User: I have a nanobody designed against the CipC-like antibiotic response protein from Mucoromycotina. How does it sit?

Target: MTHHEETYNRLQNIDKANEEEHKSEWTHELLAGAAGFEALHLLNKKKKAEGQEVDHALAKELLAGFASASVDGFVESKGMNWIDKQKAKHHAKEEAEKLYSNETGFQF

Starting design: QLQLVESGGGLVQAGGSMRLSCAASRNIIRMLMGWHRQAPGKQRELVAKIFMTFTEYADSVKGRFTISRDNTKNTVYLQMNSLKVEDTAVYYCAADGLVGDKEYWGQGTQVTVSS

Folding the sequences together gives this model.
Amino acid sequence: MTHHEETYNRLQNIDKANEEEHKSEWTHELLAGAAGFEALHLLNKKKKAEGQEVDHALAKELLAGFASASVDGFVESKGMNWIDKQKAKHHAKEEAEKLYSNETGFQF
Amino acid sequence: QLQLVESGGGLVQAGGSMRLSCAASRNIIRMLMGWHRQAPGKQRELVAKIFMTFTEYADSVKGRFTISRDNTKNTVYLQMNSLKVEDTAVYYCAADGLVGDKEYWGQGTQVTVSS
Repeated sequence: MTHHEETYNRLQNIDKANEEEHKSEWTHELLAGAAGFEALHLLNKKKKAEGQEVDHALAKELLAGFASASVDGFVESKGMNWIDKQKAKHHAKEEAEKLYSNETGFQF
Repeated sequence: QLQLVESGGGLVQAGGSMRLSCAASRNIIRMLMGWHRQAPGKQRELVAKIFMTFTEYADSVKGRFTISRDNTKNTVYLQMNSLKVEDTAVYYCAADGLVGDKEYWGQGTQVTVSS
């Protein structure tokens, strides 16, 4: 299990009722890693459903949007109001791009 | 786990409108939610899907159907306008957690479009 996958699984187990217990544990970087991981999986599901390759420029734009939405979704669903969302979104985009590059071999 | 219950199906005349609802038993904010349909003698096909604000539609329903969600009610909707006889099918709600995931399916709701 990769570090990103482990982080993602840990985050899945947080809910709004216990946010104070987890507040000191979670940083913008950890959330960004989980969100970037989720964004790549969403991109891959889109590629599979359409039965065609998405060019790298479009993939970059989709990953940015998906990562940003994933951060918003984590904050909303898990009650992570202490997170600087703009910083987390920036890092999540970078993490998604790194994961995409590792998977495809393409460097942005 | 996650329970999905569809409602809103029924009989409608061609050209009419209908809204389907899918109530989830827990938070769906970060789930890939979708509607599929299966007409008699056909394979089940994707109709629409939604993740956060991102939506995608089958070509056959673009411009006529709208998927949406209300996260405060854990509910996904399918607004169907300008219905055609070809839209007659059982409509299923589906949810996918994206990573390490299971698919969850509702039991389906019948939509019948009469000419």

Expert: It lies across the target's helices. In CDR1, Arg30 forms a salt bridge with target Glu38. In CDR2, Phe51, Met52 and Phe54 cover a surface that includes target Leu42, Phe66 and Ala69. CDR3 meets target Tyr8 and the stretch from Phe37 to Lys45.

Numbering is sequential along each chain, not by an antibody scheme, and mutations are always in the binder. Each trial is compared with the reference, the best design so far. All structures and outcomes here are computed predictions, not measurements.

User: Does changing Ile29 to Lys, Arg30 to Tyr and Asp96 to Gln weaken binding?

Expert: Ile29 rests on target Gly73, Glu76 and Ser77, while Arg30 and Asp96 pair with target Glu38 and Lys45. Yes, predicted binding weakens. No reliable pose emerges, but removing the charges behind two salt bridges is a plausible cause.

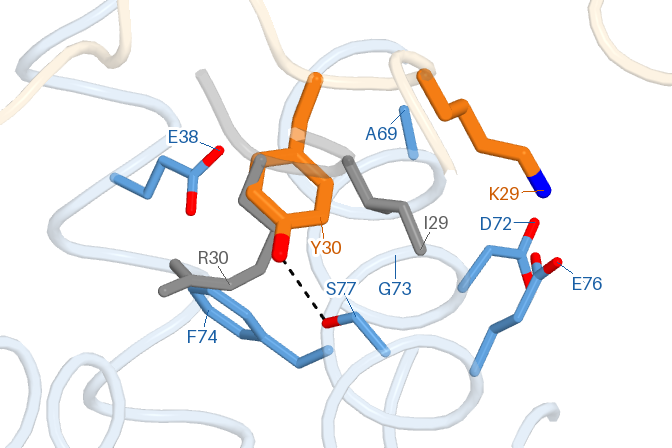
Arg30 to Tyr and Ile29 to Lys near target Glu38, Gly73 and Glu76, with old side chains gray, new ones orange and target residues blue. These views use one predicted model apiece and draw its polar contacts as dashes; the text follows the consensus of the predictions, so the two can differ.

User: Tighter or looser binding after Phe51 to Arg and Gly97 to Asp?

Expert: Phe51 lies against target Leu42, and Gly97 grazes target Tyr8. Looser, by prediction. The pose is uncertain, though a charge beside a leucine may be a poor substitute for a nonpolar ring.

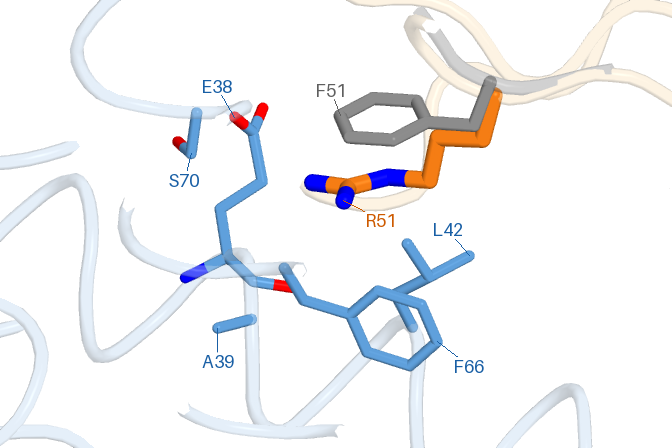
Phe51 to Arg, overlaid on the reference pose, near target Glu38 and Leu42.

User: Give me a call on Arg30 to Thr with Asp101 to Gln: keep, cut, or indifferent?

Expert: Besides its salt bridge, Arg30 hydrogen-bonds to target Tyr8 and Gln12; Asp101 pairs with target Lys45. Cut; modelled binding worsens. The variant cannot be placed confidently, but threonine seems too short to replace arginine's network.

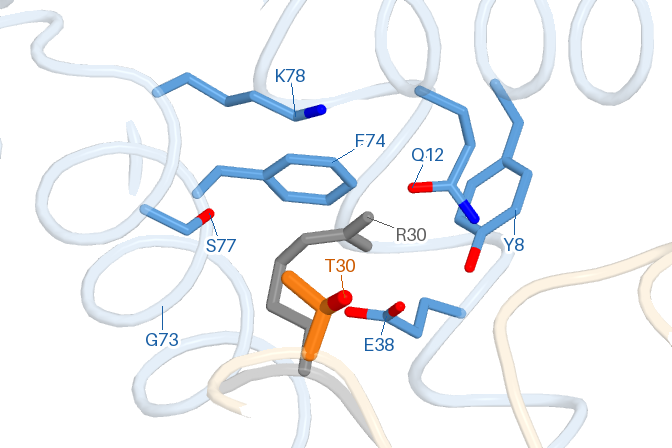
Arg30 to Thr, overlaid on the reference pose, near target Tyr8, Gln12 and Glu38.

User: Can I order Leu32 to Ile, Phe54 to Leu and Glu56 to Asn without worrying about losing binding?

Expert: Leu32 brushes target Leu42, Phe54 covers target Gly65, Phe66 and Ala69, and Glu56 pairs with target Lys46. No, binding is expected to drop. Losing the acid may matter, though three mutations and an unsettled pose leave the cause open.

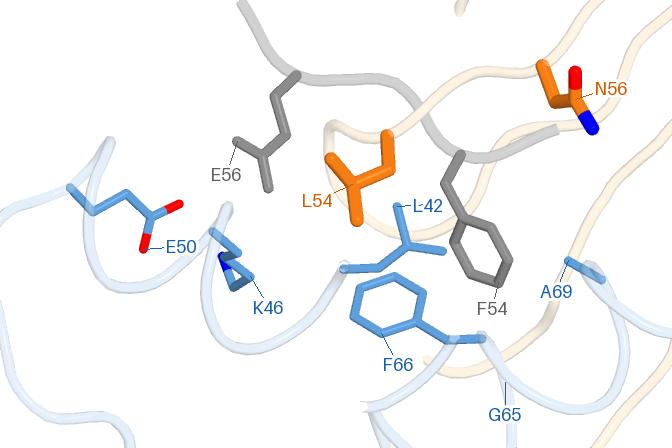
Phe54 to Leu and Glu56 to Asn near target Phe66 and Lys46.

User: Could Val99 to Met boost affinity?

Expert: Val99 nestles against target Tyr8, Phe37 and His41. No, it reduces predicted affinity. There is no dependable pose, but these rings may suit a branched side chain better than a long, flexible one.

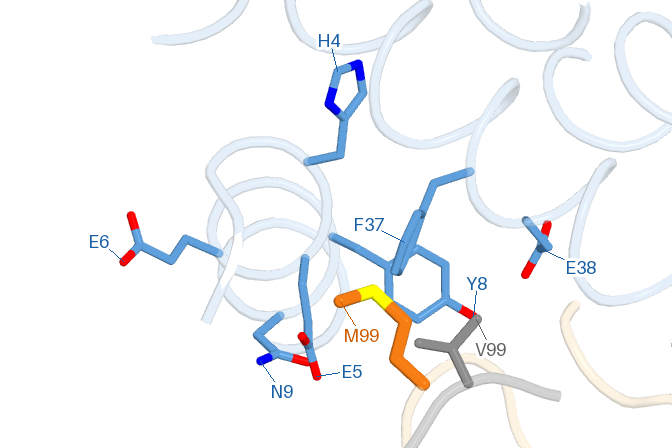
Val99 to Met, overlaid on the reference pose, near target Tyr8 and Phe37.

User: If we introduce Asp96 to Ser, should we expect the binder to improve?

Expert: Asp96 makes a salt bridge with target Lys45. No, expect a decline. The new contacts are unresolved, but this lone mutation suggests that the negative charge is useful.

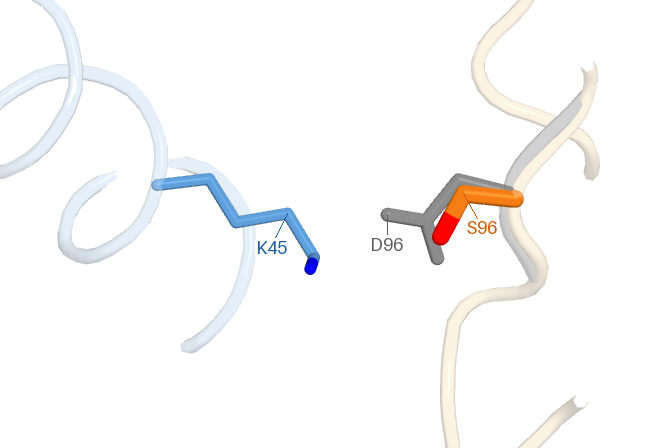
Asp96 to Ser, overlaid on the reference pose, near target Lys45.

User: Does Ile29 to Gln with Leu32 to Glu weaken binding?

Expert: Ile29 leans on target Gly73, Glu76 and Ser77, and Leu32 just reaches target Leu42. Yes, in the prediction it does. Trading two nonpolar side chains for polar ones may cost packing, though no trustworthy pose confirms that.

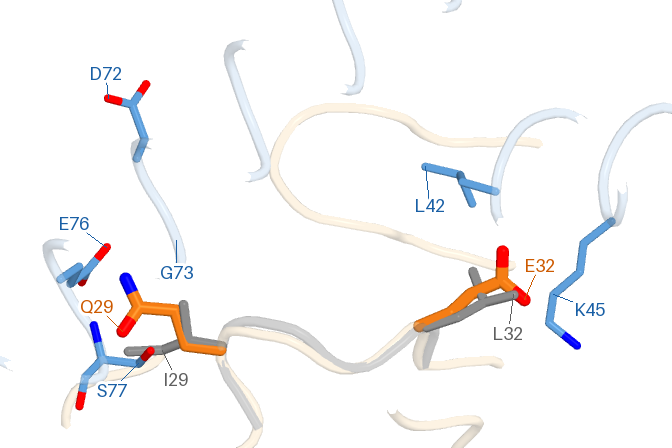
Ile29 to Gln and Leu32 to Glu, overlaid on the reference pose, near target Glu76 and Leu42.

User: Tighter or looser after Leu98 to Val?

Expert: Leu98 contacts target Glu38, Leu42 and Lys45. Much tighter, by prediction, so this becomes the reference. Val98 still meets the first two and makes a backbone hydrogen bond with target Lys45. The shorter side chain probably lets CDR3 settle better against the helix.

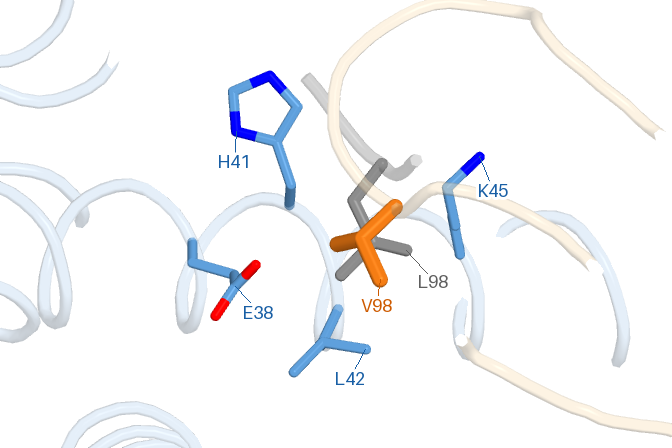
Leu98 to Val near target Glu38, His41, Leu42 and Lys45.

User: Keep, cut, or indifferent on Phe54 to Asn with Asp96 to Trp?

Expert: Phe54 now rests on target Phe66, and Asp96 still pairs with target Lys45. Cut; computed binding worsens sharply, with no clear pose. Giving up a hydrophobic contact and a charge pair together is the likely problem.

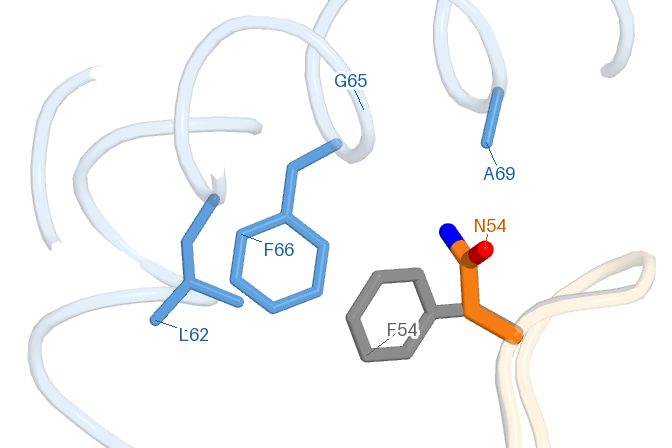
Phe54 to Asn, overlaid on the reference pose, near target Phe66 and Ala69.

User: Can I order Met52 to Tyr with Val99 to Met without losing binding?

Expert: Met52 lies over target Ala69, Asp72 and Gly73, and Val99 meets target Tyr8, Phe37 and His41. No, predicted binding drops. Tyr52 exchanges target Asp72 for Ser70, while Met99 touches the same three rings. These contacts explain little, though Met99 also fares worse alone.

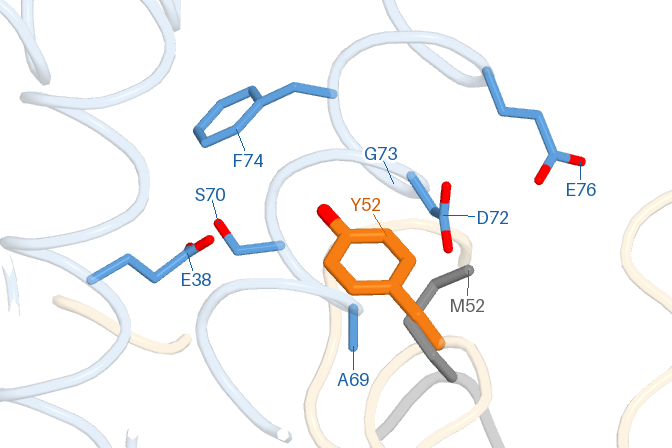
Met52 to Tyr near target Ala69, Ser70, Asp72 and Gly73.

User: Could Leu32 to Ile with Glu56 to Phe boost binding?

Expert: Leu32 skims target Lys45, while Glu56 pairs with target Lys46 near the like-charged Glu50. No, modelled binding falls steeply. The placement is unreliable, but I suspect the lost salt bridge contributes.

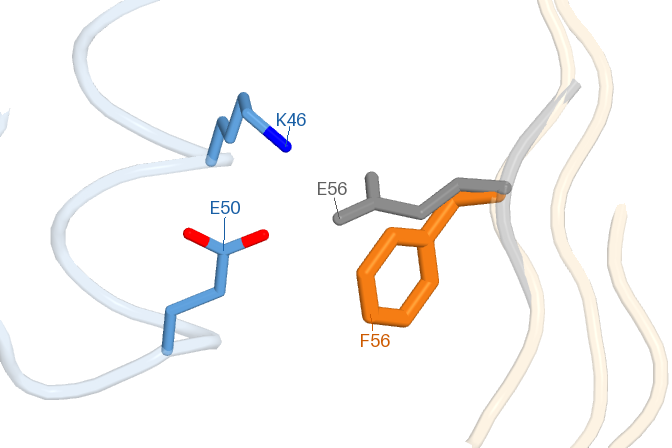
Glu56 to Phe, overlaid on the reference pose, near target Lys46 and Glu50.

User: Should we expect improvement from Phe51 to Tyr with Val99 to Leu?

Expert: Phe51 now sits on target Leu42, Ala69 and Ser70, and Val99 on target Tyr8, Phe37 and His41. Yes, improvement is expected, and both mutations enter the reference. Tyr51 keeps its packing and adds a hydrogen bond to target Glu38. Leu99 loses target Tyr8, while binder Val98 gains a backbone hydrogen bond with target His41. The new hydroxyl plausibly helps, but the trial does not isolate it.

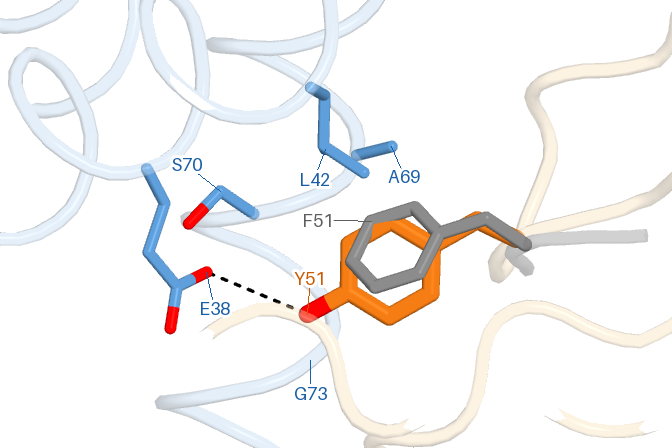
Phe51 to Tyr near target Glu38, Leu42, Ala69 and Ser70.

User: Does Thr53 to Lys weaken binding?

Expert: Thr53 makes only glancing contact with target Asp72. Yes, predicted binding weakens. Lys53 finds no steady partner. Binder Phe54 gains target Ala69, but binder Tyr51 loses both Ala69 and Ser70, so the cost may be indirect.

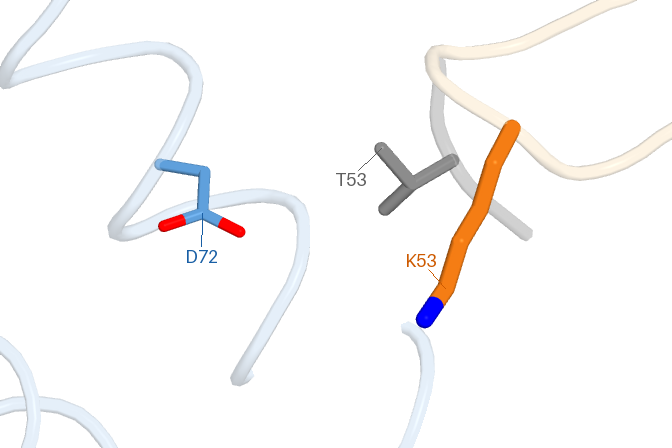
Thr53 to Lys near target Asp72.

User: Tighter or looser after Ile29 to Asn and Gly97 to Ser?

Expert: Ile29 rests against target Glu76 and Ser77, and Gly97 has a backbone hydrogen bond with target Lys45. Far looser, as modelled. Ser97 keeps that bond, but Asn29 hardly reaches the helix and binder Arg30 loses target Gly73. Poorer CDR1 packing or the loss of glycine's flexibility could contribute, though the contacts do not clearly explain so large a drop.

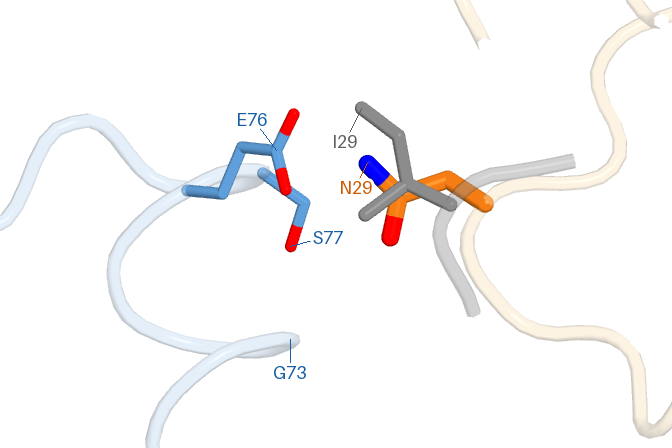
Ile29 to Asn near target Gly73, Glu76 and Ser77.

User: Give me a call on Thr53 to Lys, Phe54 to Ile and Leu99 to Val: keep, cut, or indifferent?

Expert: Thr53 grazes target Asp72, Phe54 covers target Leu62, Gly65 and Phe66, and Leu99 meets target Phe37 and His41. Keep; predicted binding improves, and all three join the reference. Ile54 sits on target Phe66 and Ala69, and Val99 regains target Tyr8. Lys53 still lacks a stable partner and is unfavorable alone, so the gain probably comes from one or both of the others.

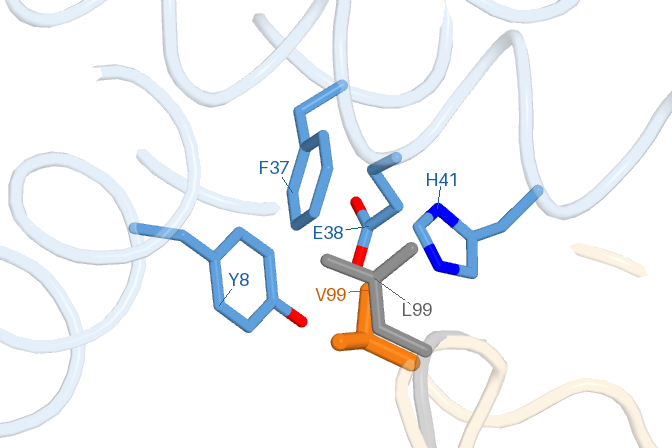
Leu99 to Val, with the old binder overlaid on the new pose, near target Tyr8, Phe37 and His41.

User: Can I order Ile29 to Leu with Glu56 to Ile without risking binding?

Expert: Ile29 touches target Glu76 and Ser77, and Glu56 pairs with target Lys46. No, expect binding to drop. Leu29 keeps the same partners, whereas Ile56 only lies against the lysine, which points to the missing charge.

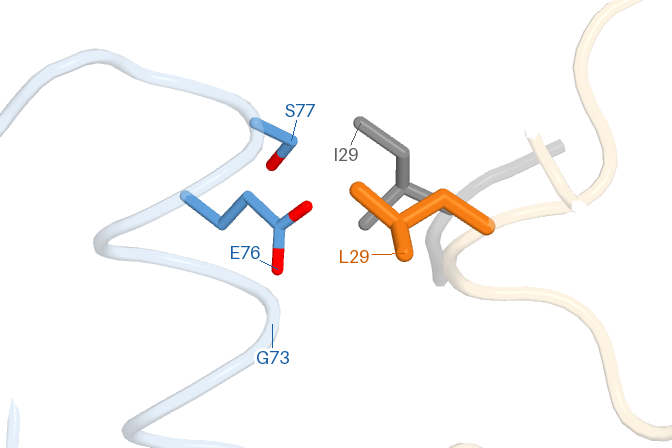
Ile29 to Leu near target Gly73, Glu76 and Ser77.

User: Could Ile29 to Ser with Glu56 to Asp boost affinity?

Expert: Again, Ile29 starts on target Glu76 and Ser77, and Glu56 on target Lys46. No, predicted affinity stays about level, and the reference stands. Asp56 preserves the salt bridge, while Ser29 only brushes target Ser77. This suggests that charge at position 56 matters more than bulk at 29.

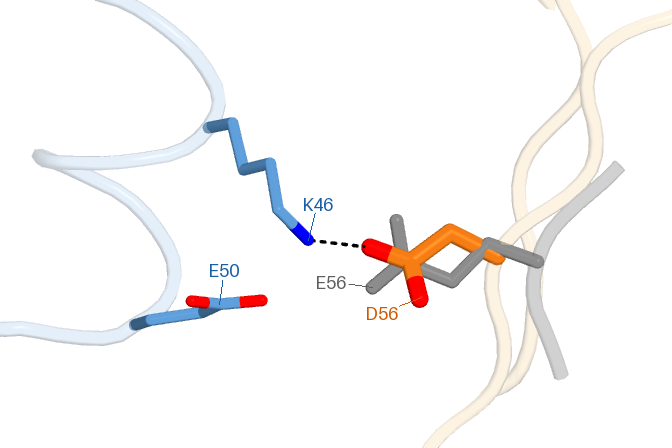
Glu56 to Asp near target Lys46 and Glu50.

User: If we introduce Ile29 to Phe, Ile54 to Thr and Val99 to Phe, should the binder improve?

Expert: Ile29 meets target Glu76 and Ser77, Ile54 meets target Phe66 and Ala69, and Val99 meets target Tyr8, Phe37 and His41. No, expect a large decline. Without a credible pose, crowding by the new rings and a less hydrophobic position 54 are both possible causes.

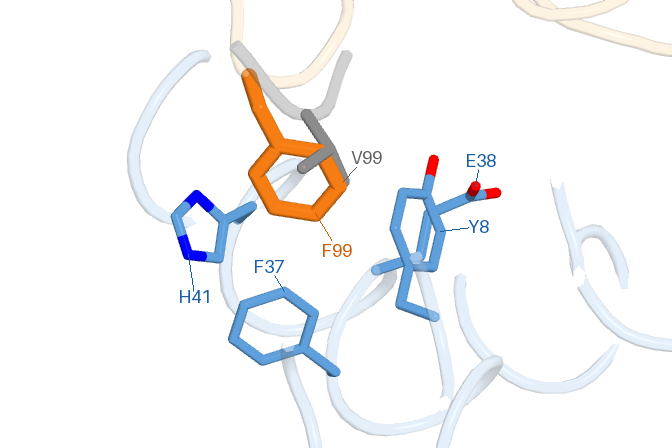
Val99 to Phe near target Tyr8, Phe37 and His41.

User: Does Ile29 to Leu with Asp96 to Pro weaken binding?

Expert: Ile29 contacts target Glu76 and Ser77, while Asp96 both lies against target Lys45 and pairs with its charge. Yes, computed binding weakens greatly, and the pose is unresolved. Proline removes the charge and restricts the backbone, which may distort CDR3.

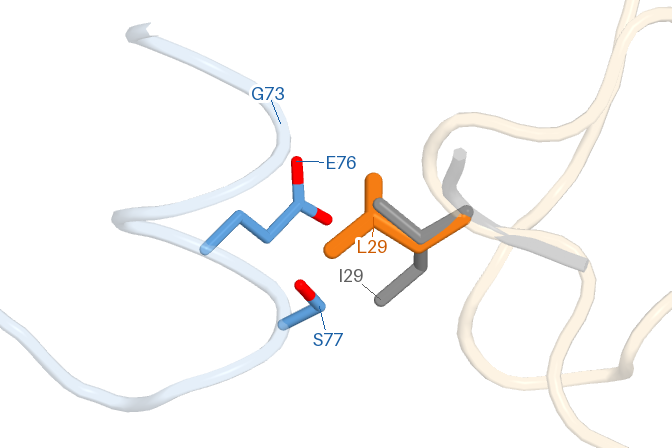
Ile29 to Leu, overlaid on the reference pose, near target Glu76 and Ser77.

User: Which design ranks highest overall?

Expert: The one carrying Phe51 to Tyr, Thr53 to Lys, Phe54 to Ile and Leu98 to Val, with position 99 back at valine. Its predicted binding is far better than the start's, and its interface is confidently modelled.

Final design: QLQLVESGGGLVQAGGSMRLSCAASRNIIRMLMGWHRQAPGKQRELVAKIYMKITEYADSVKGRFTISRDNTKNTVYLQMNSLKVEDTAVYYCAADGVVGDKEYWGQGTQVTVSS

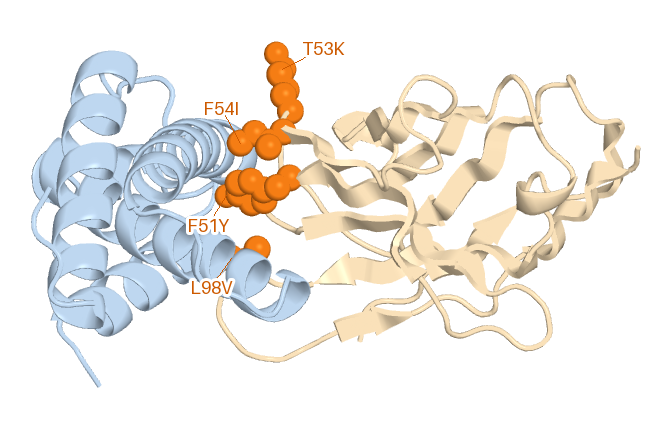
The final complex, with the target pale blue, the binder pale orange and side chains that differ from the start as orange spheres.

User: What does this target want from a binder?

Expert: The predictions favor compact, branched hydrophobic residues in CDR3. Val98 against target Glu38 and Leu42 has the clearest support, and Val99 suits the rings of target Tyr8, Phe37 and His41.

They also favor complementary charges: Asp96 for target Lys45, Glu or Asp at 56 for target Lys46, and Arg30 for target Glu38. In CDR2, they favor Tyr51, which combines packing with a hydrogen bond to that same glutamate, and nonpolar Met52 and Ile54 around target Ala69. Apart from Asp96, these preferences rest on combined mutations and are less certain. Position 29 appears to tolerate serine, and Lys53 has no demonstrated benefit.

The predictions argue against removing the charges at binder positions 30, 56 and 96, placing polar residues at 54, lengthening 98 to leucine, or putting methionine or phenylalanine at 99.